The target is a flavin reductase like domain-containing protein: MPEGVRTQTKGAADAGPPPGPEEFRAVLSRLASGVVAVTGLDSEGRPAGLTVSSFVSVSLDPPLVSFCVARTSRTWPLLRAGGRVCVNILSEGQAADAARFAVRDADRFGGVRWRPSPAGLPVLDGGLAWLECTVREEHGAGDHDIVICHVDRLRGTGEAGPLVRFRGGYGRLEPSFD

The starting antibody Fv, with its heavy chain (HC) and light chain (LC) each numbered sequentially, is: VH: EVQLVQSGPELKKPGASVKVSCKASGYGATHYVLNWVRQAPGQGLEWMGWIITETGQPTYADDFKGRFVFSLDTSVSTAYLQISSLKAEDTAVYYCERIGPHWNWGQGTLVTVSS VL: DIQVTQSPSSLSASVGDRVTITCITSTDISNAVNWYQQKPGKVPKLLISGASDLEPGVPSRFSGSGSGTDFTLTISSLQPEDVATYYCLQLYDDPYTFGQGTKVEIK

The predicted pose of the binder on its target:
Amino acid sequence: MPEGVRTQTKGAADAGPPPGPEEFRAVLSRLASGVVAVTGLDSEGRPAGLTVSSFVSVSLDPPLVSFCVARTSRTWPLLRAGGRVCVNILSEGQAADAARFAVRDADRFGGVRWRPSPAGLPVLDGGLAWLECTVREEHGAGDHDIVICHVDRLRGTGEAGPLVRFRGGYGRLEPSFD
Amino acid sequence: EVQLVQSGPELKKPGASVKVSCKASGYGATHYVLNWVRQAPGQGLEWMGWIITETGQPTYADDFKGRFVFSLDTSVSTAYLQISSLKAEDTAVYYCERIGPHWNWGQGTLVTVSS
Amino acid sequence: DIQVTQSPSSLSASVGDRVTITCITSTDISNAVNWYQQKPGKVPKLLISGASDLEPGVPSRFSGSGSGTDFTLTISSLQPEDVATYYCLQLYDDPYTFGQGTKVEIK
Repeated sequence: MPEGVRTQTKGAADAGPPPGPEEFRAVLSRLASGVVAVTGLDSEGRPAGLTVSSFVSVSLDPPLVSFCVARTSRTWPLLRAGGRVCVNILSEGQAADAARFAVRDADRFGGVRWRPSPAGLPVLDGGLAWLECTVREEHGAGDHDIVICHVDRLRGTGEAGPLVRFRGGYGRLEPSFD
Repeated sequence: EVQLVQSGPELKKPGASVKVSCKASGYGATHYVLNWVRQAPGQGLEWMGWIITETGQPTYADDFKGRFVFSLDTSVSTAYLQISSLKAEDTAVYYCERIGPHWNWGQGTLVTVSS
Repeated sequence: DIQVTQSPSSLSASVGDRVTITCITSTDISNAVNWYQQKPGKVPKLLISGASDLEPGVPSRFSGSGSGTDFTLTISSLQPEDVATYYCLQLYDDPYTFGQGTKVEIK
């Protein structure tokens, strides 16, 4: 019989449902991650930002990075329209900044200290580094898009420890004792 | 297309004050960082500092800390440069410049300080 | 503060000549350099951002190169309308620093 005859084998039929959103987030949050704020200017030149913990390097040559944004994000369309963004690698002292850009109501820059990058993009004070990026590609993947950016310029700016996302909260990296 | 329109030329005596304006206009006329640049007669360009329009926070180059004050009136999309206790060496053209990604210059304001 | 040394201070060349202007910085600034043109009696105009990115509407005879500490503006074939003073600006760190300027004239 070709594979078109499906038997209800106990293993396949009894594997159980796939994980729900809450279990998925709970388990995956055990993977510690760094935290970045993706900042930029909207079409009217106003600053906007969103927090992601999915930031990774993709390629050295060409220099590419990626992060994931929810398709329901109201901030990402504003940043994408500008074509260029700044990725701010957050320090352990920036949990408040991370929280501010993680929620819809905090996409304003009121009370946030920043300075312009050479291209005029918002660079948050107190970070570990910033990367000026051009958005190259966006790939749909379920309820998120994978955004791939070319890194046009970057700079290390701080020596503090990183802000870490772990188990749904923000923490810091403890120093090695050995 | 954002335009930066500056106030007209000023003739002042030493010790007076002057306030130069830089008004943004046009569709999407928002500016988030605005440089101020000085050019004395026959001289090169000199960066004075910037102001971030969203926060109202100025940054000054060392030579411009004190008598030079950047400010904003966001209700009319206008930035200001105020110079107090004017000296003859303050005679210059003063430019406002919007920082990228859409770089743009005002037309300049000549301030002449003469006894 | 980052020092910027621009050279030459002036030059005179014939129409069609290749012209080069250099800026050297006191520290590595990656590619955080803008080049400006100021024609006599006019407001400065941005030609090149990011050391090498030609601004819209700027003639293709203008080019920029360099990274780190050494930067060059090149005019591949000088034209009469290119008579101007040219400035580089480092914008890696505040305070931003202009070069002293290069006055370009036609012989």

All structures and binding outcomes here are computed predictions, with no experimental measurement behind them.

The first trial puts tyrosine in place of both HC His31 and HC Glu54, and the predicted affinity moves upward. HC His31 has no lasting contact, whereas its replacement lies against target Gly45 and Arg46 and forms a backbone-to-backbone hydrogen bond with Glu44. HC Tyr54 keeps the contact with target Pro47 and adds Arg46. Aromatic rings plausibly suit the flat surfaces of glycine, arginine and proline. Both mutations enter the reference, the best design so far.

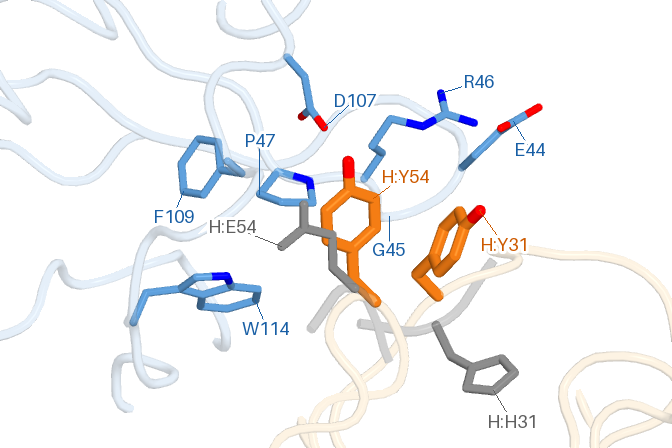
Tyrosines in place of HC His31 and HC Glu54 beside target Glu44 to Pro47, with old side chains gray, new ones orange and target residues blue. Throughout, dashed lines are the polar contacts of just the one model drawn; some don't hold up in repeat predictions, and the text doesn't count them.

Per the model, phenylalanine in place of LC Ala32, with glutamate in place of LC Asp94, probably enhances recognition of the target. The alanine reaches only target Pro118, while the phenylalanine also meets Trp130, Arg153, Leu154 and Arg155, suggesting that it fills unused space. Either acid at LC position 94 forms a salt bridge with target Arg115. Nearby, LC Asn31 moves its hydrogen bond from target Arg153 to the backbone of Asp152. Both mutations are carried forward.

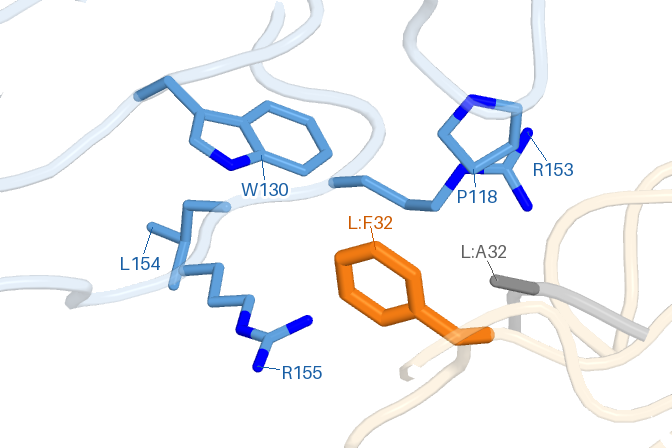
Phenylalanine in place of LC Ala32 among target Pro118, Trp130 and Arg153 to Arg155.

Against this reference, tyrosine in place of LC Ser30 plus aspartate in place of LC Glu94 is predicted to be weaker. The serine only grazes target Leu154; the tyrosine rests on Arg153, and the aspartate keeps the Arg115 salt bridge. However, LC Asn31 loses its hold on target Asp152 and Arg153, so the new ring may compete with its neighbor. The reference stands.

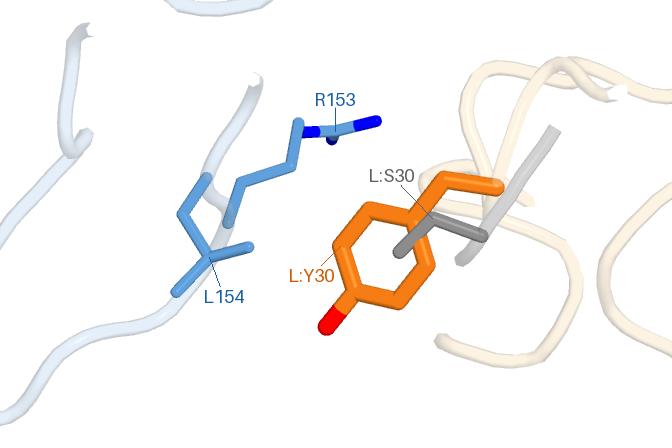
Tyrosine in place of LC Ser30 near target Arg153 and Leu154.

With tryptophan in place of HC Thr30 and phenylalanine in place of HC Tyr31, the computed affinity moves downward. Both original residues hydrogen-bond to the backbone of target Glu44. Now the antibody shifts, the tryptophan only brushes that residue, and the phenylalanine finds no stable partner. Even backbone bonds can depend on side chains, which influence where a loop sits. Neither mutation is kept.

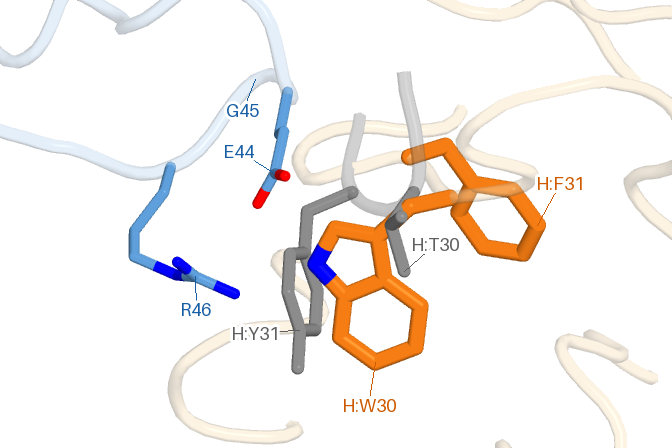
Tryptophan in place of HC Thr30 and phenylalanine in place of HC Tyr31 beside target Glu44 to Arg46.

Glutamate in place of HC Tyr54, with aspartate in place of LC Glu94, probably impairs recognition severely, according to the model. The salt bridge to target Arg115 survives, but HC position 54 retains only target Pro47, losing Arg46, and HC Tyr31 loses its bond to target Glu44. An acid near an arginine looks attractive, yet no salt bridge forms there; a broad ring seems more useful. The pair is dropped.

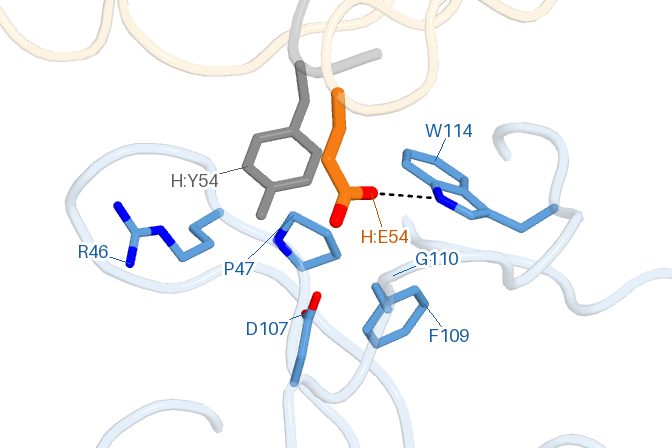
Glutamate in place of HC Tyr54 near target Arg46, Pro47 and Trp114.

Serine in place of HC Ala29, again with aspartate in place of LC Glu94, gives weaker predicted binding than the reference. The serine sits against target Glu44, which the alanine only skims, and the Arg115 salt bridge persists, though LC Asn31 leaves target Arg153. These contacts do not clearly explain the loss. The recurring aspartate may be a liability, but it is never tested alone. The reference is unchanged.

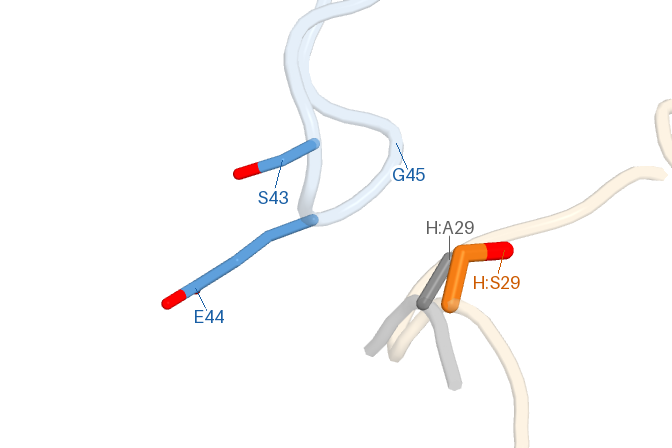
Serine in place of HC Ala29 beside target Ser43 to Gly45.

The next trial has valine in place of LC Ser30, phenylalanine in place of LC Tyr92 and tyrosine in place of LC Asp93, and the expected affinity falls sharply. In the reference, LC Ser30 contributes little contact, but LC Tyr92 holds target Arg155 through packing and a backbone hydrogen bond, and LC Asp93 pairs with its charge. Removing that acid could be costly, although the variant cannot be placed reliably enough to tell. It is discarded.

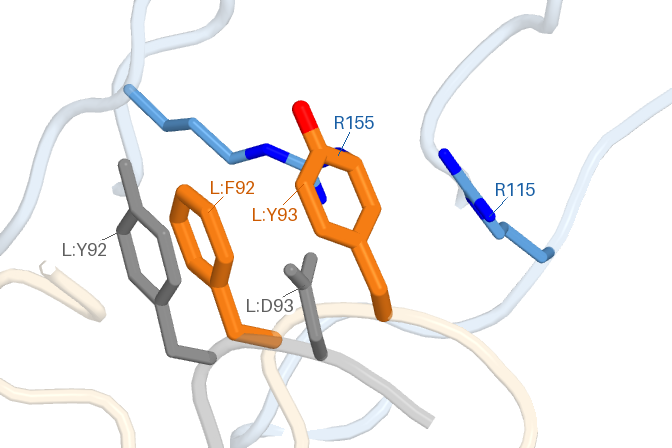
Phenylalanine in place of LC Tyr92 and tyrosine in place of LC Asp93, with target Arg115 and Arg155.

Per the model, asparagine in place of HC Thr30 and threonine in place of LC Asn34 probably impair recognition. LC position 34 makes no lasting contact either way. HC positions 30 and 31 both lose their backbone bonds to target Glu44, which suggests, without proving, that the branched threonine helps position this loop. Neither mutation stays.

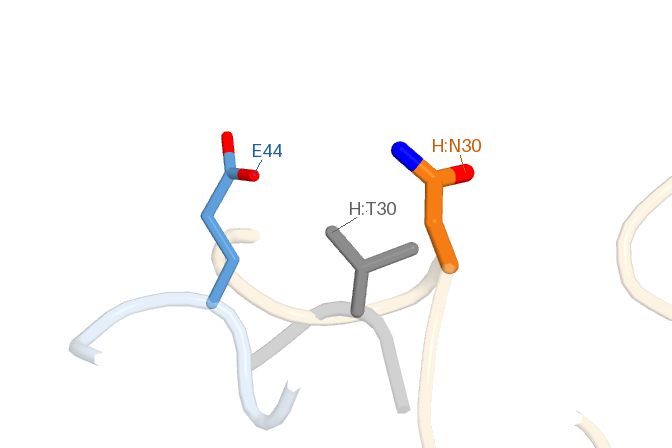
Asparagine in place of HC Thr30 beside target Glu44.

Compared with the reference, asparagine in place of HC Tyr31 plus tyrosine in place of LC Asn31 is modelled as far weaker. The original residues serve separate patches, HC Tyr31 at target Glu44 to Arg46 and LC Asn31 at target Asp152 and Arg153. No dependable bound structure emerges, so the blame cannot be divided, and the pair is set aside.

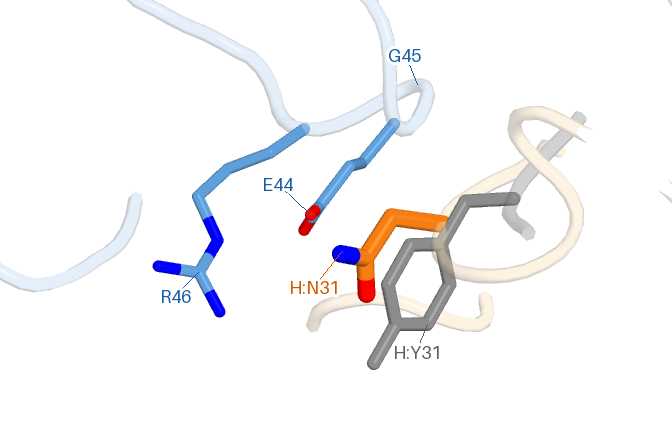
Asparagine in place of HC Tyr31, with target Glu44 to Arg46.

With threonine in place of both HC Val33 and HC Pro58, and glutamine in place of HC Thr59, the predicted affinity rises. HC Thr33, similar in shape to valine, stays on target Pro116. HC position 58 still lacks a steady contact, and HC Gln59 just reaches target Arg115. The benefit may be indirect: HC Thr30 gains another hydrogen bond to target Glu44 and HC Thr55 settles against target Trp114, although LC Asn31 slips off target Arg153. All three mutations join the reference.

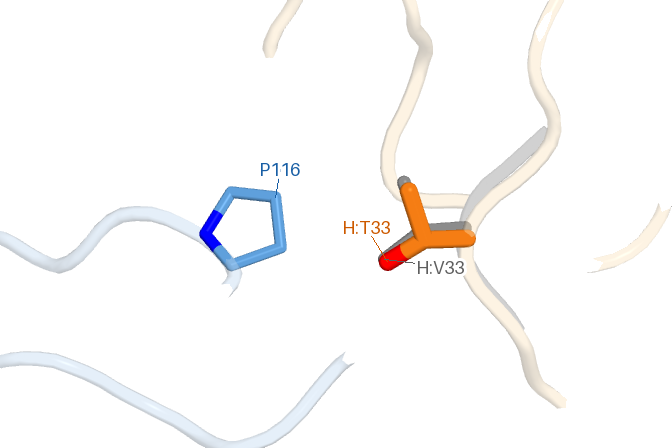
Threonine in place of HC Val33 beside target Pro116.

Aspartate in place of HC Tyr31, with isoleucine in place of LC Gly50, probably damages recognition badly in the model. The first mutation removes the ring covering target Gly45 and Arg46; the second adds bulk where glycine just approaches target Arg153. Lost packing and crowding are both plausible, but there is no trustworthy structure to check. The reference holds.

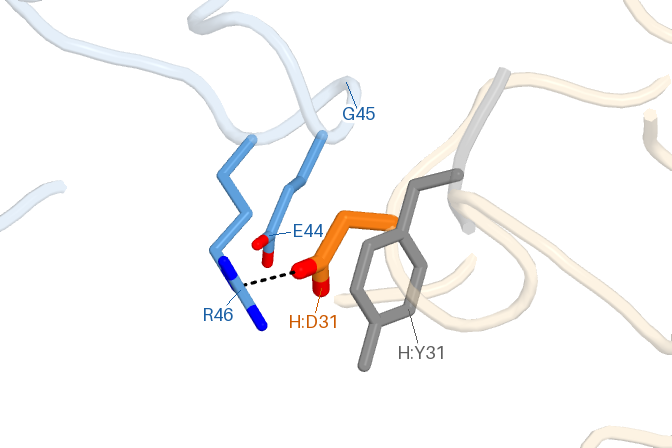
Aspartate in place of HC Tyr31, with target Glu44 to Arg46.

Against the reference, arginine in place of HC Tyr31 plus alanine in place of HC Gly100 is computed to be weaker. The new arginine still touches target Arg46, but brings like charges together, and HC positions 30 and 31 lose their bonds to target Glu44. The alanine meets target Gly120, where the original glycine only skims Ala119, apparently too little to compensate. Both mutations are dropped.

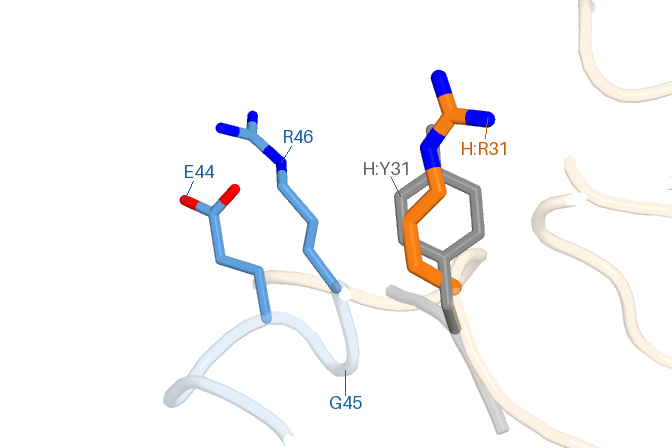
Arginine in place of HC Tyr31 beside target Glu44 to Arg46.

With glutamate in place of HC Tyr54 and leucine in place of LC Phe32, the predicted affinity drops steeply. The glutamate again gives up target Arg46, while the leucine keeps Trp130 and Arg153 but misses Pro118 and Leu154, hinting that hydrophobicity cannot replace the ring's reach. The HC hydrogen bonds to target Glu44 also disappear. Neither mutation is retained.

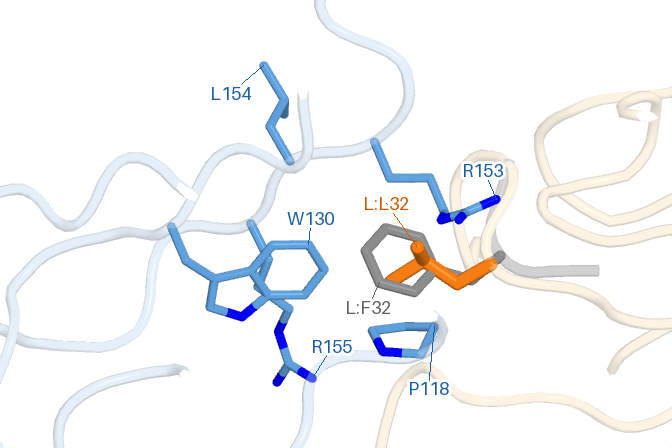
Leucine in place of LC Phe32 among target Pro118, Trp130 and Arg153 to Arg155.

Per the model, glycine in place of HC Tyr31 and serine in place of HC Tyr54 probably impair recognition greatly. These small residues barely reach the surface around target Arg46 and Pro47 that the rings cover, and the Glu44 bonds vanish. New contacts, including HC Tyr27 with target Ser43, seem unable to make up the difference, and the reference remains.

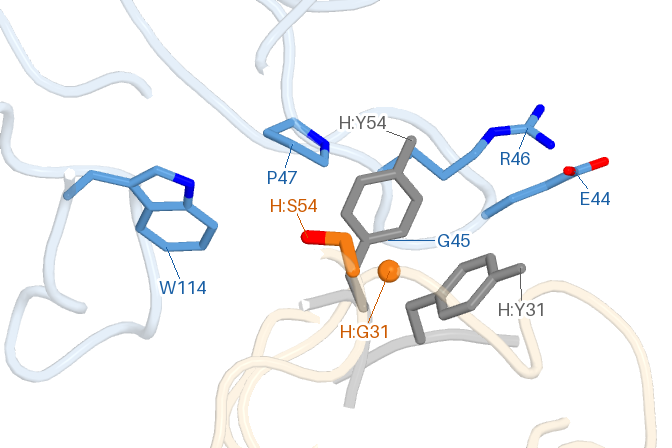
Glycine in place of HC Tyr31 and serine in place of HC Tyr54 near target Glu44 to Pro47 and Trp114.

The best design comes from the tenth trial and is predicted to bind far better than the start, with a confidently modelled interface. It carries HC Tyr31, Thr33, Tyr54, Thr58 and Gln59, plus LC Phe32 and Glu94: VH: EVQLVQSGPELKKPGASVKVSCKASGYGATYYTLNWVRQAPGQGLEWMGWIITYTGQTQYADDFKGRFVFSLDTSVSTAYLQISSLKAEDTAVYYCERIGPHWNWGQGTLVTVSS VL: DIQVTQSPSSLSASVGDRVTITCITSTDISNFVNWYQQKPGKVPKLLISGASDLEPGVPSRFSGSGSGTDFTLTISSLQPEDVATYYCLQLYDEPYTFGQGTKVEIK

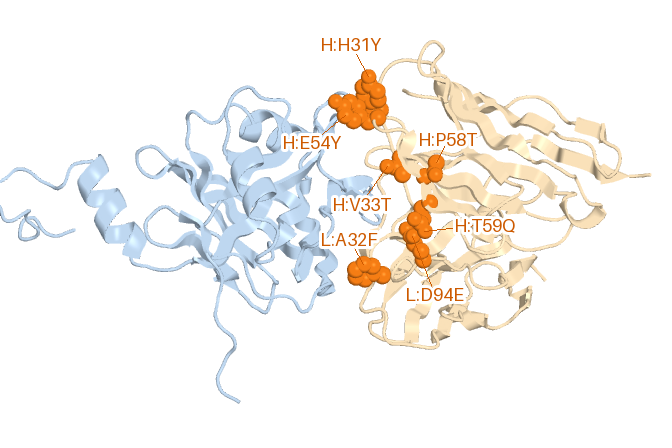
The whole final complex, with the target pale blue, the binder pale orange and side chains that differ from the start as orange spheres.

The predictions favor aromatic rings on two patches: HC Tyr31 and HC Tyr54 over target Gly45 to Pro47, and LC Phe32 among target Pro118, Trp130, Arg153 and Leu154. They also favor a loop that lets HC Thr30 and HC Tyr31 hydrogen-bond to target Glu44. Between the patches, HC Thr33, Trp50, Ile52 and Thr55 supply packing against target Trp114 to Pro116. Acids suit the places where they form salt bridges, LC Asp93 with target Arg155 and LC position 94, probably best as glutamate, with target Arg115. LC Asn31 and LC Tyr92 add hydrogen bonds to target Asp152 and Arg155, respectively.

The same predictions argue against small or charged replacements for the two HC tyrosines, a smaller side chain at LC position 32, and bulky rings at position 30 of either chain. Since every trial combines mutations, each single-position preference remains an inference.